The target is a SLOG family protein from Christensenella intestinihominis.

Target sequence: MKKYTCCFTGPGPERLPFSMTCRSLRRDFLYERILSAIVEKRKHDHCRTFLCGMDQGADLLCAQAVLELKEEFCASIRLACVLTYPGQAEDWPKKAREQYQSILERADRRIVLQDEETNGCLLAQKRFMIKRSSHLIAVSNGIYGGLPAYAVDYARKRGLSITVIEPALPSGHIL

Starting nanobody, numbered sequentially along the chain: QVQLQESGGGLVQAGGSLRLSCAASGNIFRGMTMGWYRQAPGKEREFVAAILPNGSTNYADSVKGRFTISRDNAKNTVYLQMNSLKPEDTAVYYCASFVGRYWGQGTQVTVSS

Structure prediction before any mutation:
């Protein structure tokens, strides 16, 4: 049900202030804030379904956080992966492809929107997820342009509840 | 580097209580999800309880209503209050940061019948 559905958006790895393949405090802080945002959506808004586009970068952290909460903290939540086309990750670096496949194997649902890549497929993916959600958790660095900025604007116009997580900031509890 | 030190384990009779403590070094403690895990002989390590930086908690079904996790951010310490202990709770209990996977050395809890 849309009322209890939250989707994610966020930047690719090139816009993150850390490497996706190396452990760092900045990565750990972002991951903690994603975990907290998911828990808040579950606890206060009763969100049960989390939609993720599984794009390389922040999306993979978001999807992994849903799975770890579900599996390790006994949360009653589900991950639905919304893929543009079957070969979405074929040209990604090896480690990113491995993470992508590991998440897909553990996800509760997989939705593939089209058979082949097209110029508009990523935009269609964002619109699909936002139209089926009442909540958005957006990882955003405040930079103009791109699909993450579009997704936030589209969600706002459609009245979604939006939580913004800035990836460059440390945890709010660290001095 | 985060260092975690558990204390408060010991031998207790079934139905008894223990309070475990976990002291964390480093000021990043306040921003981290902290948890307790346990490992019985011959078993894999299992989740017991976690507490997020905002104070939200989660528990394994086997300990709900009996165990309480809490944190004192001024002391960089996480606690596990264990009540109504059962022999099945016998294990080495580990404090851990969830993100980053820093682990303490563990403290033994033995519950006799």
């Amino acid at each position: 049900m849309k009322k209890y559905t939250c989707c994610f958006t966020g930047p690719g790895p090139e816009r993150l202030p850390f490497s996706m393949t190396c452990r760092s405090l900045r990565r750990d802080f972002l991951y903690e804030r994603i975990l907290s945002a998911i828990v808040e959506k579950r606890k206060h808004d009763h969100c049960r379904t989390f939609l993720c586009g599984m794009d390389q970068g922040a999306d993979l952290l978001c999807a992994q956080a849903v799975l770890e909460l579900k599996e390790e903290f006994c949360a009653s939540i589900r991950l639905a992966c919304v893929l543009t086309y079957p070969g979405q990750a074929e040209d990604w670096p090896k480690k990113a492809r491995e993470q992508y496949q590991s998440i897909l194997e553990r996800a509760d649902r997989r939705i593939v929107l089209q058979d082949e890549e097209t110029n508009g497929c990523l935009l269609a993916q964002k619109r699909f997820m936002i139209k089926r959600s009442s909540h958005l958790i957006a990882v955003s660095n405040g930079i103009y342009g791109g699909l993450p900025a579009y997704a936030v604007d589209y969600a706002r116009k459609r009245g979604l509840s939006i939580t913004v997580i800035e990836p460059a900031l440390p945890s709010g509890h660290i001095l | 580097q985060v260092q975690l030190q558990e204390s408060g384990g010991g031998l207790v009779q079934a139905g008894g209580s223990l309070r475990l403590s976990c002291a964390a070094s480093g000021n990043i403690f306040r921003g981290m999800t902290m948890g307790w895990y346990r490992q019985a002989p011959g078993k894999e390590r299992e989740f017991v309880a976690a507490i997020l930086p905002n104070g939200s908690t989660n528990y394994a079904d086997s300990v709900k209503g009996r165990f309480t996790i809490s944190r004192d951010n001024a002391k960089n310490t996480v606690y596990l209050q264990m009540n109504s202990l059962k022999p099945e709770d016998t294990a080495v209990y580990y404090c851990a940061s969830f993100v980053g996977r820093y682990w303490g050395q563990g403290t033994q809890v033995t519950v006799s019948s």

All structures and outcomes described here were predicted by computer, not measured.

## Trial 1: Positions 31, 56 and 59

With G31V + S56P + Y59S, the predicted effect was negative. The original residues made at most faint contact with the target, yet the variant could not be placed reliably, leaving the cause unclear. The starting nanobody remained the current lead.

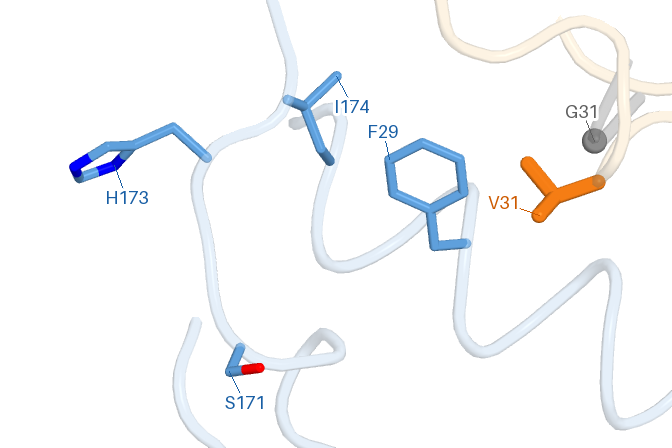
G31V near target F29, S171, H173 and I174, with the old side chain in gray, the new in orange and target residues in blue. These views use one predicted model apiece and draw its polar contacts as dashes; the description keeps to bonds found in a majority of the models.

## Trial 2: Position 58

N58L improved the modelled interface and became the current lead. In CDR2, the asparagine had rested against target F73; leucine kept that contact and also reached target V39. A nonpolar side chain probably suited these hydrophobic neighbors better than an amide.

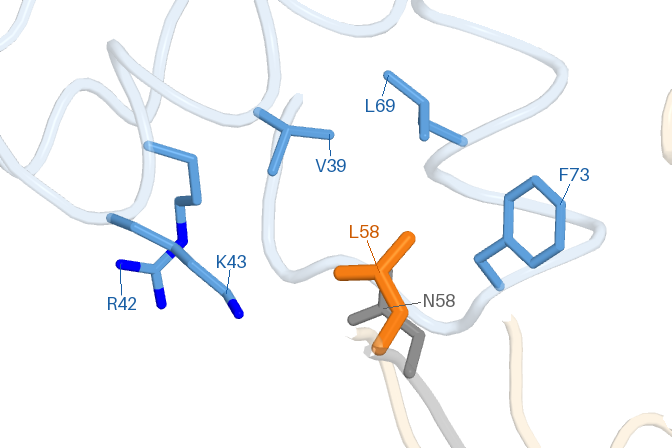
N58L with target V39, R42, K43, L69 and F73.

## Trial 3: Positions 31, 52 and 100

Predicted binding was stronger with G31L + L52F + G100R, and all three were carried forward. In CDR1, leucine settled against target F29 and H173, whereas glycine had only brushed the surface. F52 extended leucine's footprint on target S36 and V39 to L35 and L69, while R100 in CDR3 merely grazed target E72. Fuller hydrophobic packing is a plausible explanation, though no substitution was tested alone.

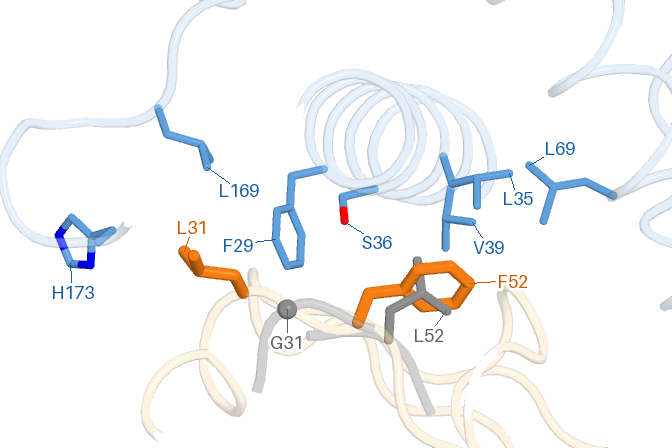
L52F and G31L with target F29, L35, S36, V39, L69, L169 and H173.

## Trial 4: Position 56

S56D ranked higher and was kept. The CDR2 serine had touched target V39 and hydrogen-bonded to E40. Aspartate stayed against V39 but bonded to target H44 instead. A carboxylate is a good acceptor for histidine, which may have outweighed the loss of binder N54's hydrogen bond to the target S36 backbone.

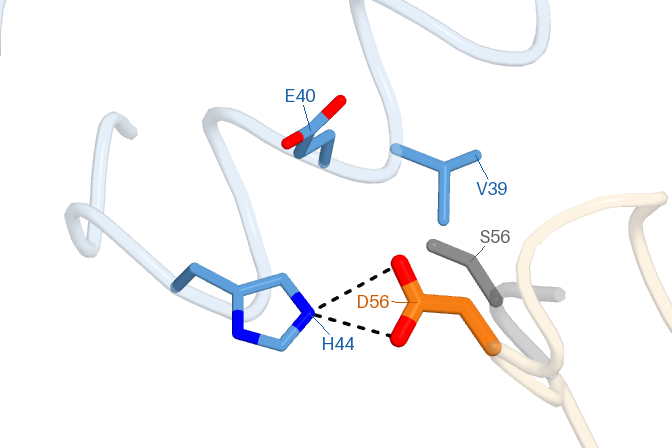
S56D with target V39, E40 and H44.

## Trial 5: Position 56

D56G made the modelled interaction much weaker, so aspartate stayed. Glycine lost the hydrogen bond and packing with target H44 and hardly reached V39. Binder N54 regained its bond to target S36, but that evidently did not compensate.

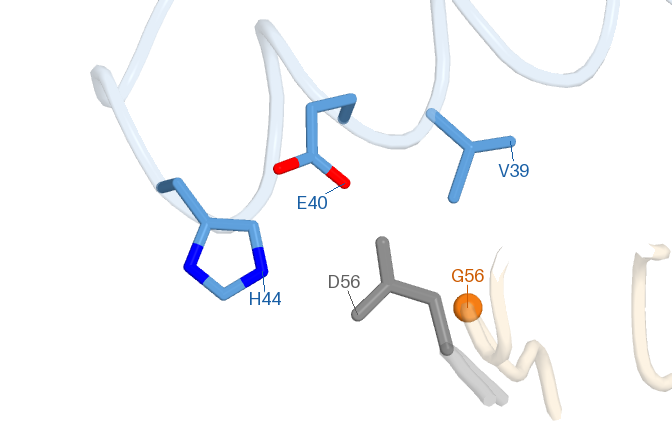
D56G with target V39, E40 and H44.

## Trial 6: Position 32

The modelled interface deteriorated with M32W, which was dropped. The CDR1 methionine had no consistent target contact, whereas tryptophan lay against target F29. That gain does not explain the result, although the bulky ring may have strained the loop.

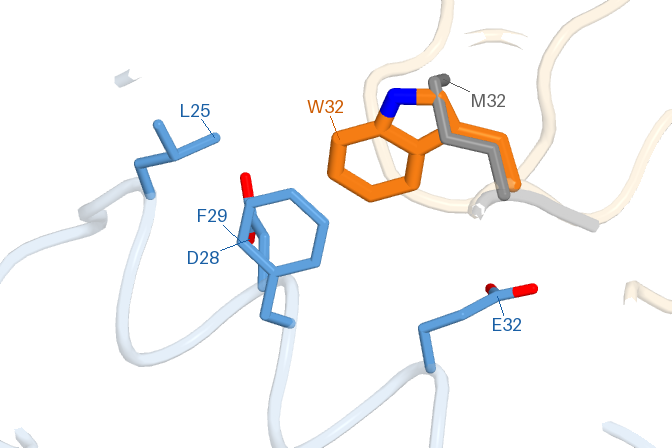
M32W with target L25, D28, F29 and E32.

## Trial 7: Positions 33 and 98

T33I + F98I had a positive predicted effect and became the current lead. In CDR1, I33 gave up threonine's side-chain hydrogen bond to target E32, but kept the backbone bond and nestled against E32 and L35. In CDR3, position 98 switched its contact from target E32 to F73.

Binder R100 also met target F29 and traded a salt bridge with E68 for one with E32, while binder R101 lost its bridge to target D28. The isoleucines may have matched their hydrophobic partners better, but their contributions cannot be separated.

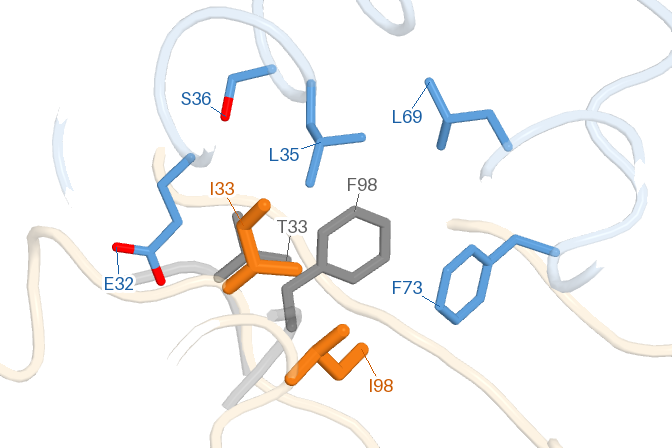
F98I and T33I with target E32, L35, S36, L69 and F73.

## Trial 8: Positions 33, 58 and 100

I33V + L58S + R100K ranked far lower and was discarded. No dependable binding arrangement emerged. The substitutions shortened side chains that had contacted target E32 and L35 (position 33), A75 (58), and F29 and E32 (100). Lost packing may have mattered, but no single change can be blamed.

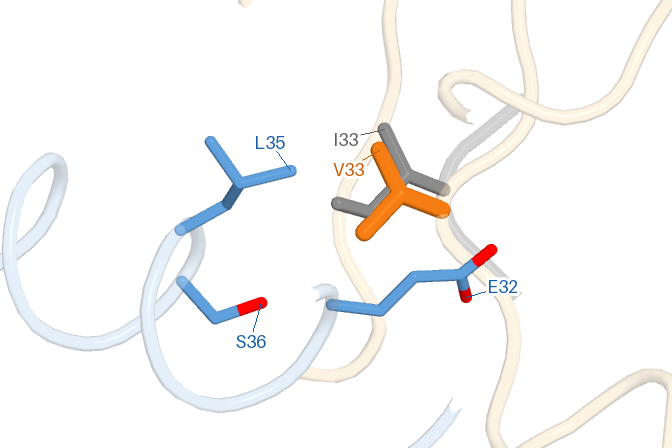
I33V with target E32, L35 and S36.

## Trial 9: Positions 59, 100 and 101

Y59F + R100H + R101Q left predicted binding essentially unchanged, and the current lead stood. Histidine replaced arginine's salt bridge to target E32 with a hydrogen bond and touched D28 and F29. Glutamine removed a positive charge near target R23, with no net benefit for the set. Either ring at position 59 only skimmed target C74.

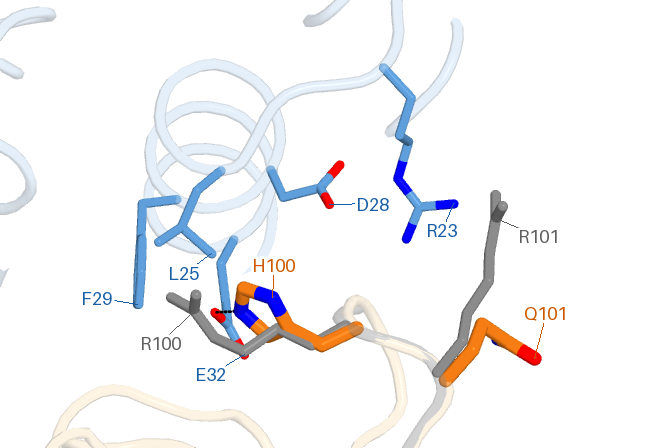
R100H and R101Q with target R23, L25, D28, F29 and E32.

## Trial 10: Positions 31, 97 and 100

The predicted effect of L31F + S97N + R100G was neutral, so none was adopted. F31 lost leucine's packing against target F29 and H173, and G100 gave up the contacts with F29 and E32. However, N97 in CDR3 hydrogen-bonded to target E32, where serine had made no lasting contact, and binder I98 gained target E32 and L35. Gains and losses may have cancelled.

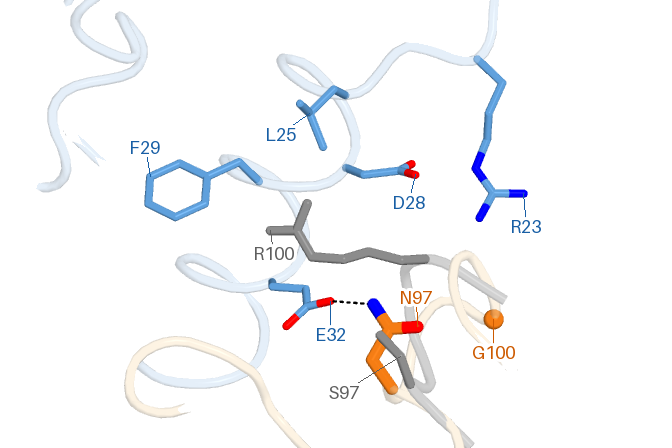
R100G and S97N with target R23, L25, D28, F29 and E32.

## Trial 11: Positions 31 and 56

With L31M + D56Q, predicted binding was weaker, and the pair was set aside. Methionine preserved the contacts with target F29 and H173, though binder R100 slipped off F29. Glutamine still touched target V39 and K43 but lacked aspartate's hydrogen bond to H44. That loss is a likely contributor, as with D56G.

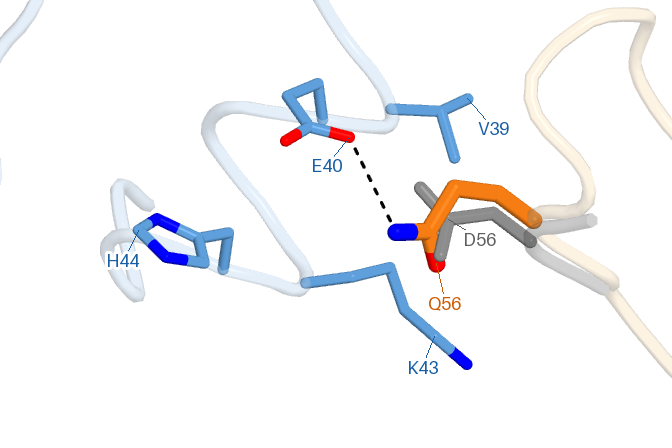
D56Q with target V39, E40, K43 and H44.

## Trial 12: Positions 98, 100 and 101

I98Q + R100Y + R101Q ranked about level with the current lead and did not replace it. Q98 lost isoleucine's contact with target F73. Y100 traded the E32 salt bridge for a hydrogen bond and spread across target L25, D28 and E32, while Q101 rested against target R23 without like-charge repulsion. These contacts may have offset the loss.

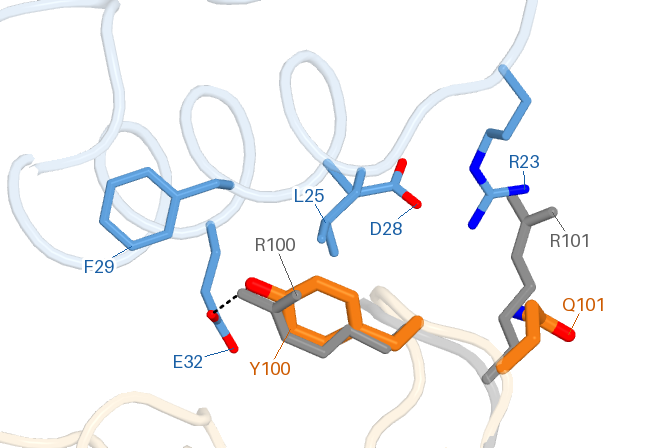
R100Y and R101Q with target R23, L25, D28, F29 and E32.

## Trial 13: Positions 28, 30 and 100

The modelled interaction got stronger with I28L + R30S + R100P, which became the current lead. In CDR1, position 28 moved from target F29 to L175, and position 30 stayed out of contact. Proline surrendered arginine's F29 contact and E32 salt bridge, only grazing target R23 and D28.

Elsewhere, framework residues Y37 and F47 met target E72, Y37 with a hydrogen bond, and binder R101 no longer sat near target R23. Proline may have reshaped CDR3 to allow this, though its effect was not isolated.

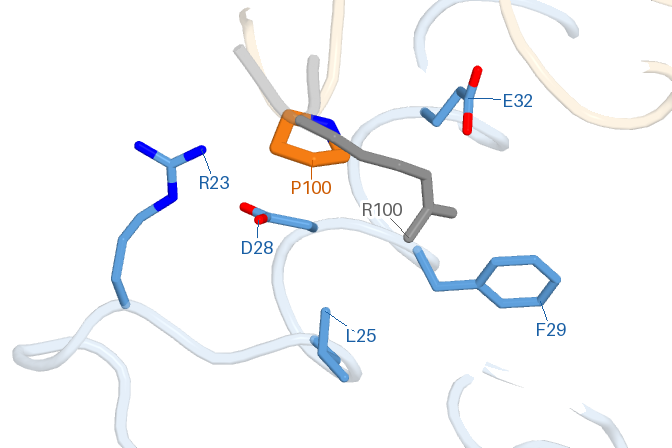
R100P with target R23, L25, D28, F29 and E32.

## Trial 14: Position 52

F52Y caused the modelled interface to deteriorate sharply, and phenylalanine was retained. Tyrosine touched the same target residues, L35, S36 and V39, while binder L31 gained target F29 and F47 lost target E72. Those shifts hardly explain so large a drop. The added hydroxyl may have been costly to bury on this largely nonpolar patch.

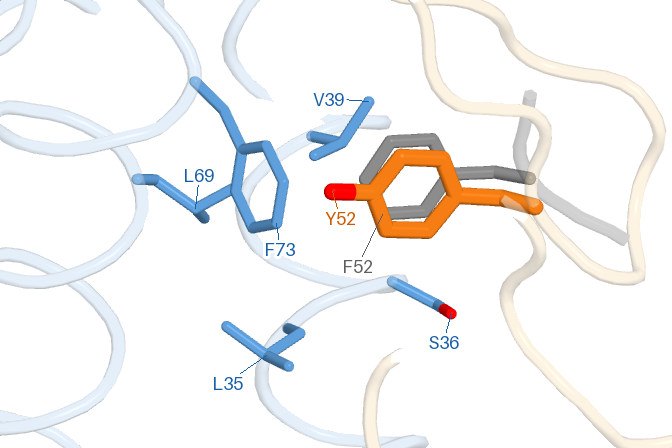
F52Y with target L35, S36, V39, L69 and F73.

## Trial 15: Positions 33, 52 and 54

For I33K + F52W + N54G, the predicted effect was strongly negative, and the variant was rejected. Its position on the target could not be modelled with confidence. I33 and F52 had both covered target L35, so adding a charge and a larger ring there may have disrupted the fit. N54 had only lightly touched target E40 and H44.

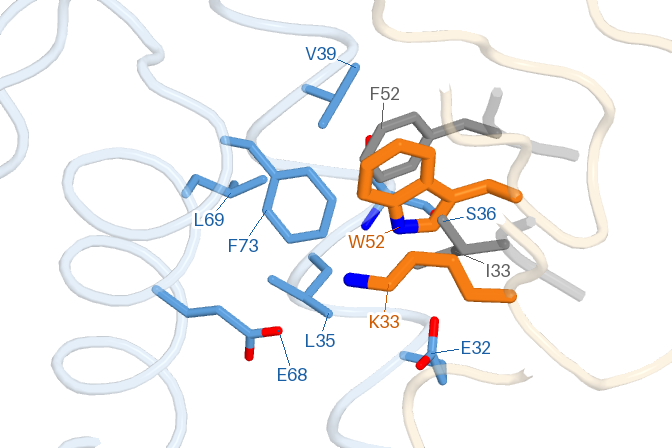
F52W and I33K with target E32, L35, S36, V39, E68, L69 and F73.

## What this target wants

The best design overall came from trial 13. It ranked far higher than the start, with a confidently predicted interface, and carried I28L + R30S + G31L + T33I + L52F + S56D + N58L + F98I + G100P.

Final sequence: QVQLQESGGGLVQAGGSLRLSCAASGNLFSLMIMGWYRQAPGKEREFVAAIFPNGDTLYADSVKGRFTISRDNAKNTVYLQMNSLKPEDTAVYYCASIVPRYWGQGTQVTVSS

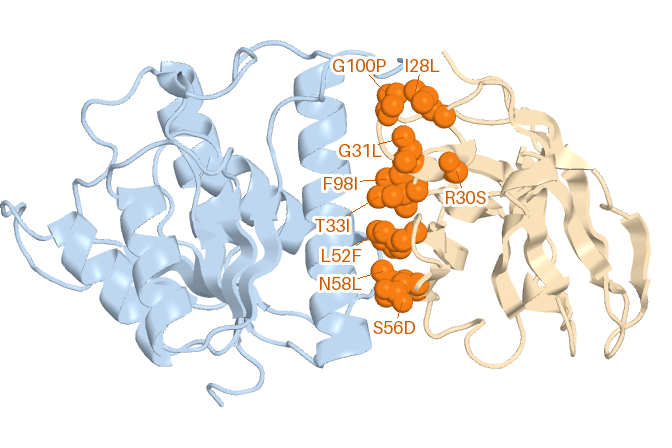
The final complex, with the target in pale blue, the binder in pale orange and side chains that differ from the start as orange spheres.

The predictions favor a hydrophobic center: binder I33 and F52 over the target helix bearing L35, S36 and V39, and binder F47, A50 and I98 around target F73. Leucine suited binder position 58, finally beside target A75, and binder V99 covered target D28, Y31 and E32.

Around that center, they favor well-placed polar groups, most clearly aspartate at binder position 56 facing target H44. The backbones of binder residues 33 and 57 bonded to target E32 and K43, binder Y37 bonded to target E72, and binder R101 formed salt bridges with target E68 and E72. Position 101 also accepted glutamine in combinations, and position 100 tolerated varied side chains, with no salt bridge required.

The clearest substitutions to avoid are tyrosine at binder position 52, glycine at 56 and tryptophan at 32. Lysine at 33, tryptophan at 52, serine at 58 and glutamine at 56 are also suspect, though they were tested only alongside other changes.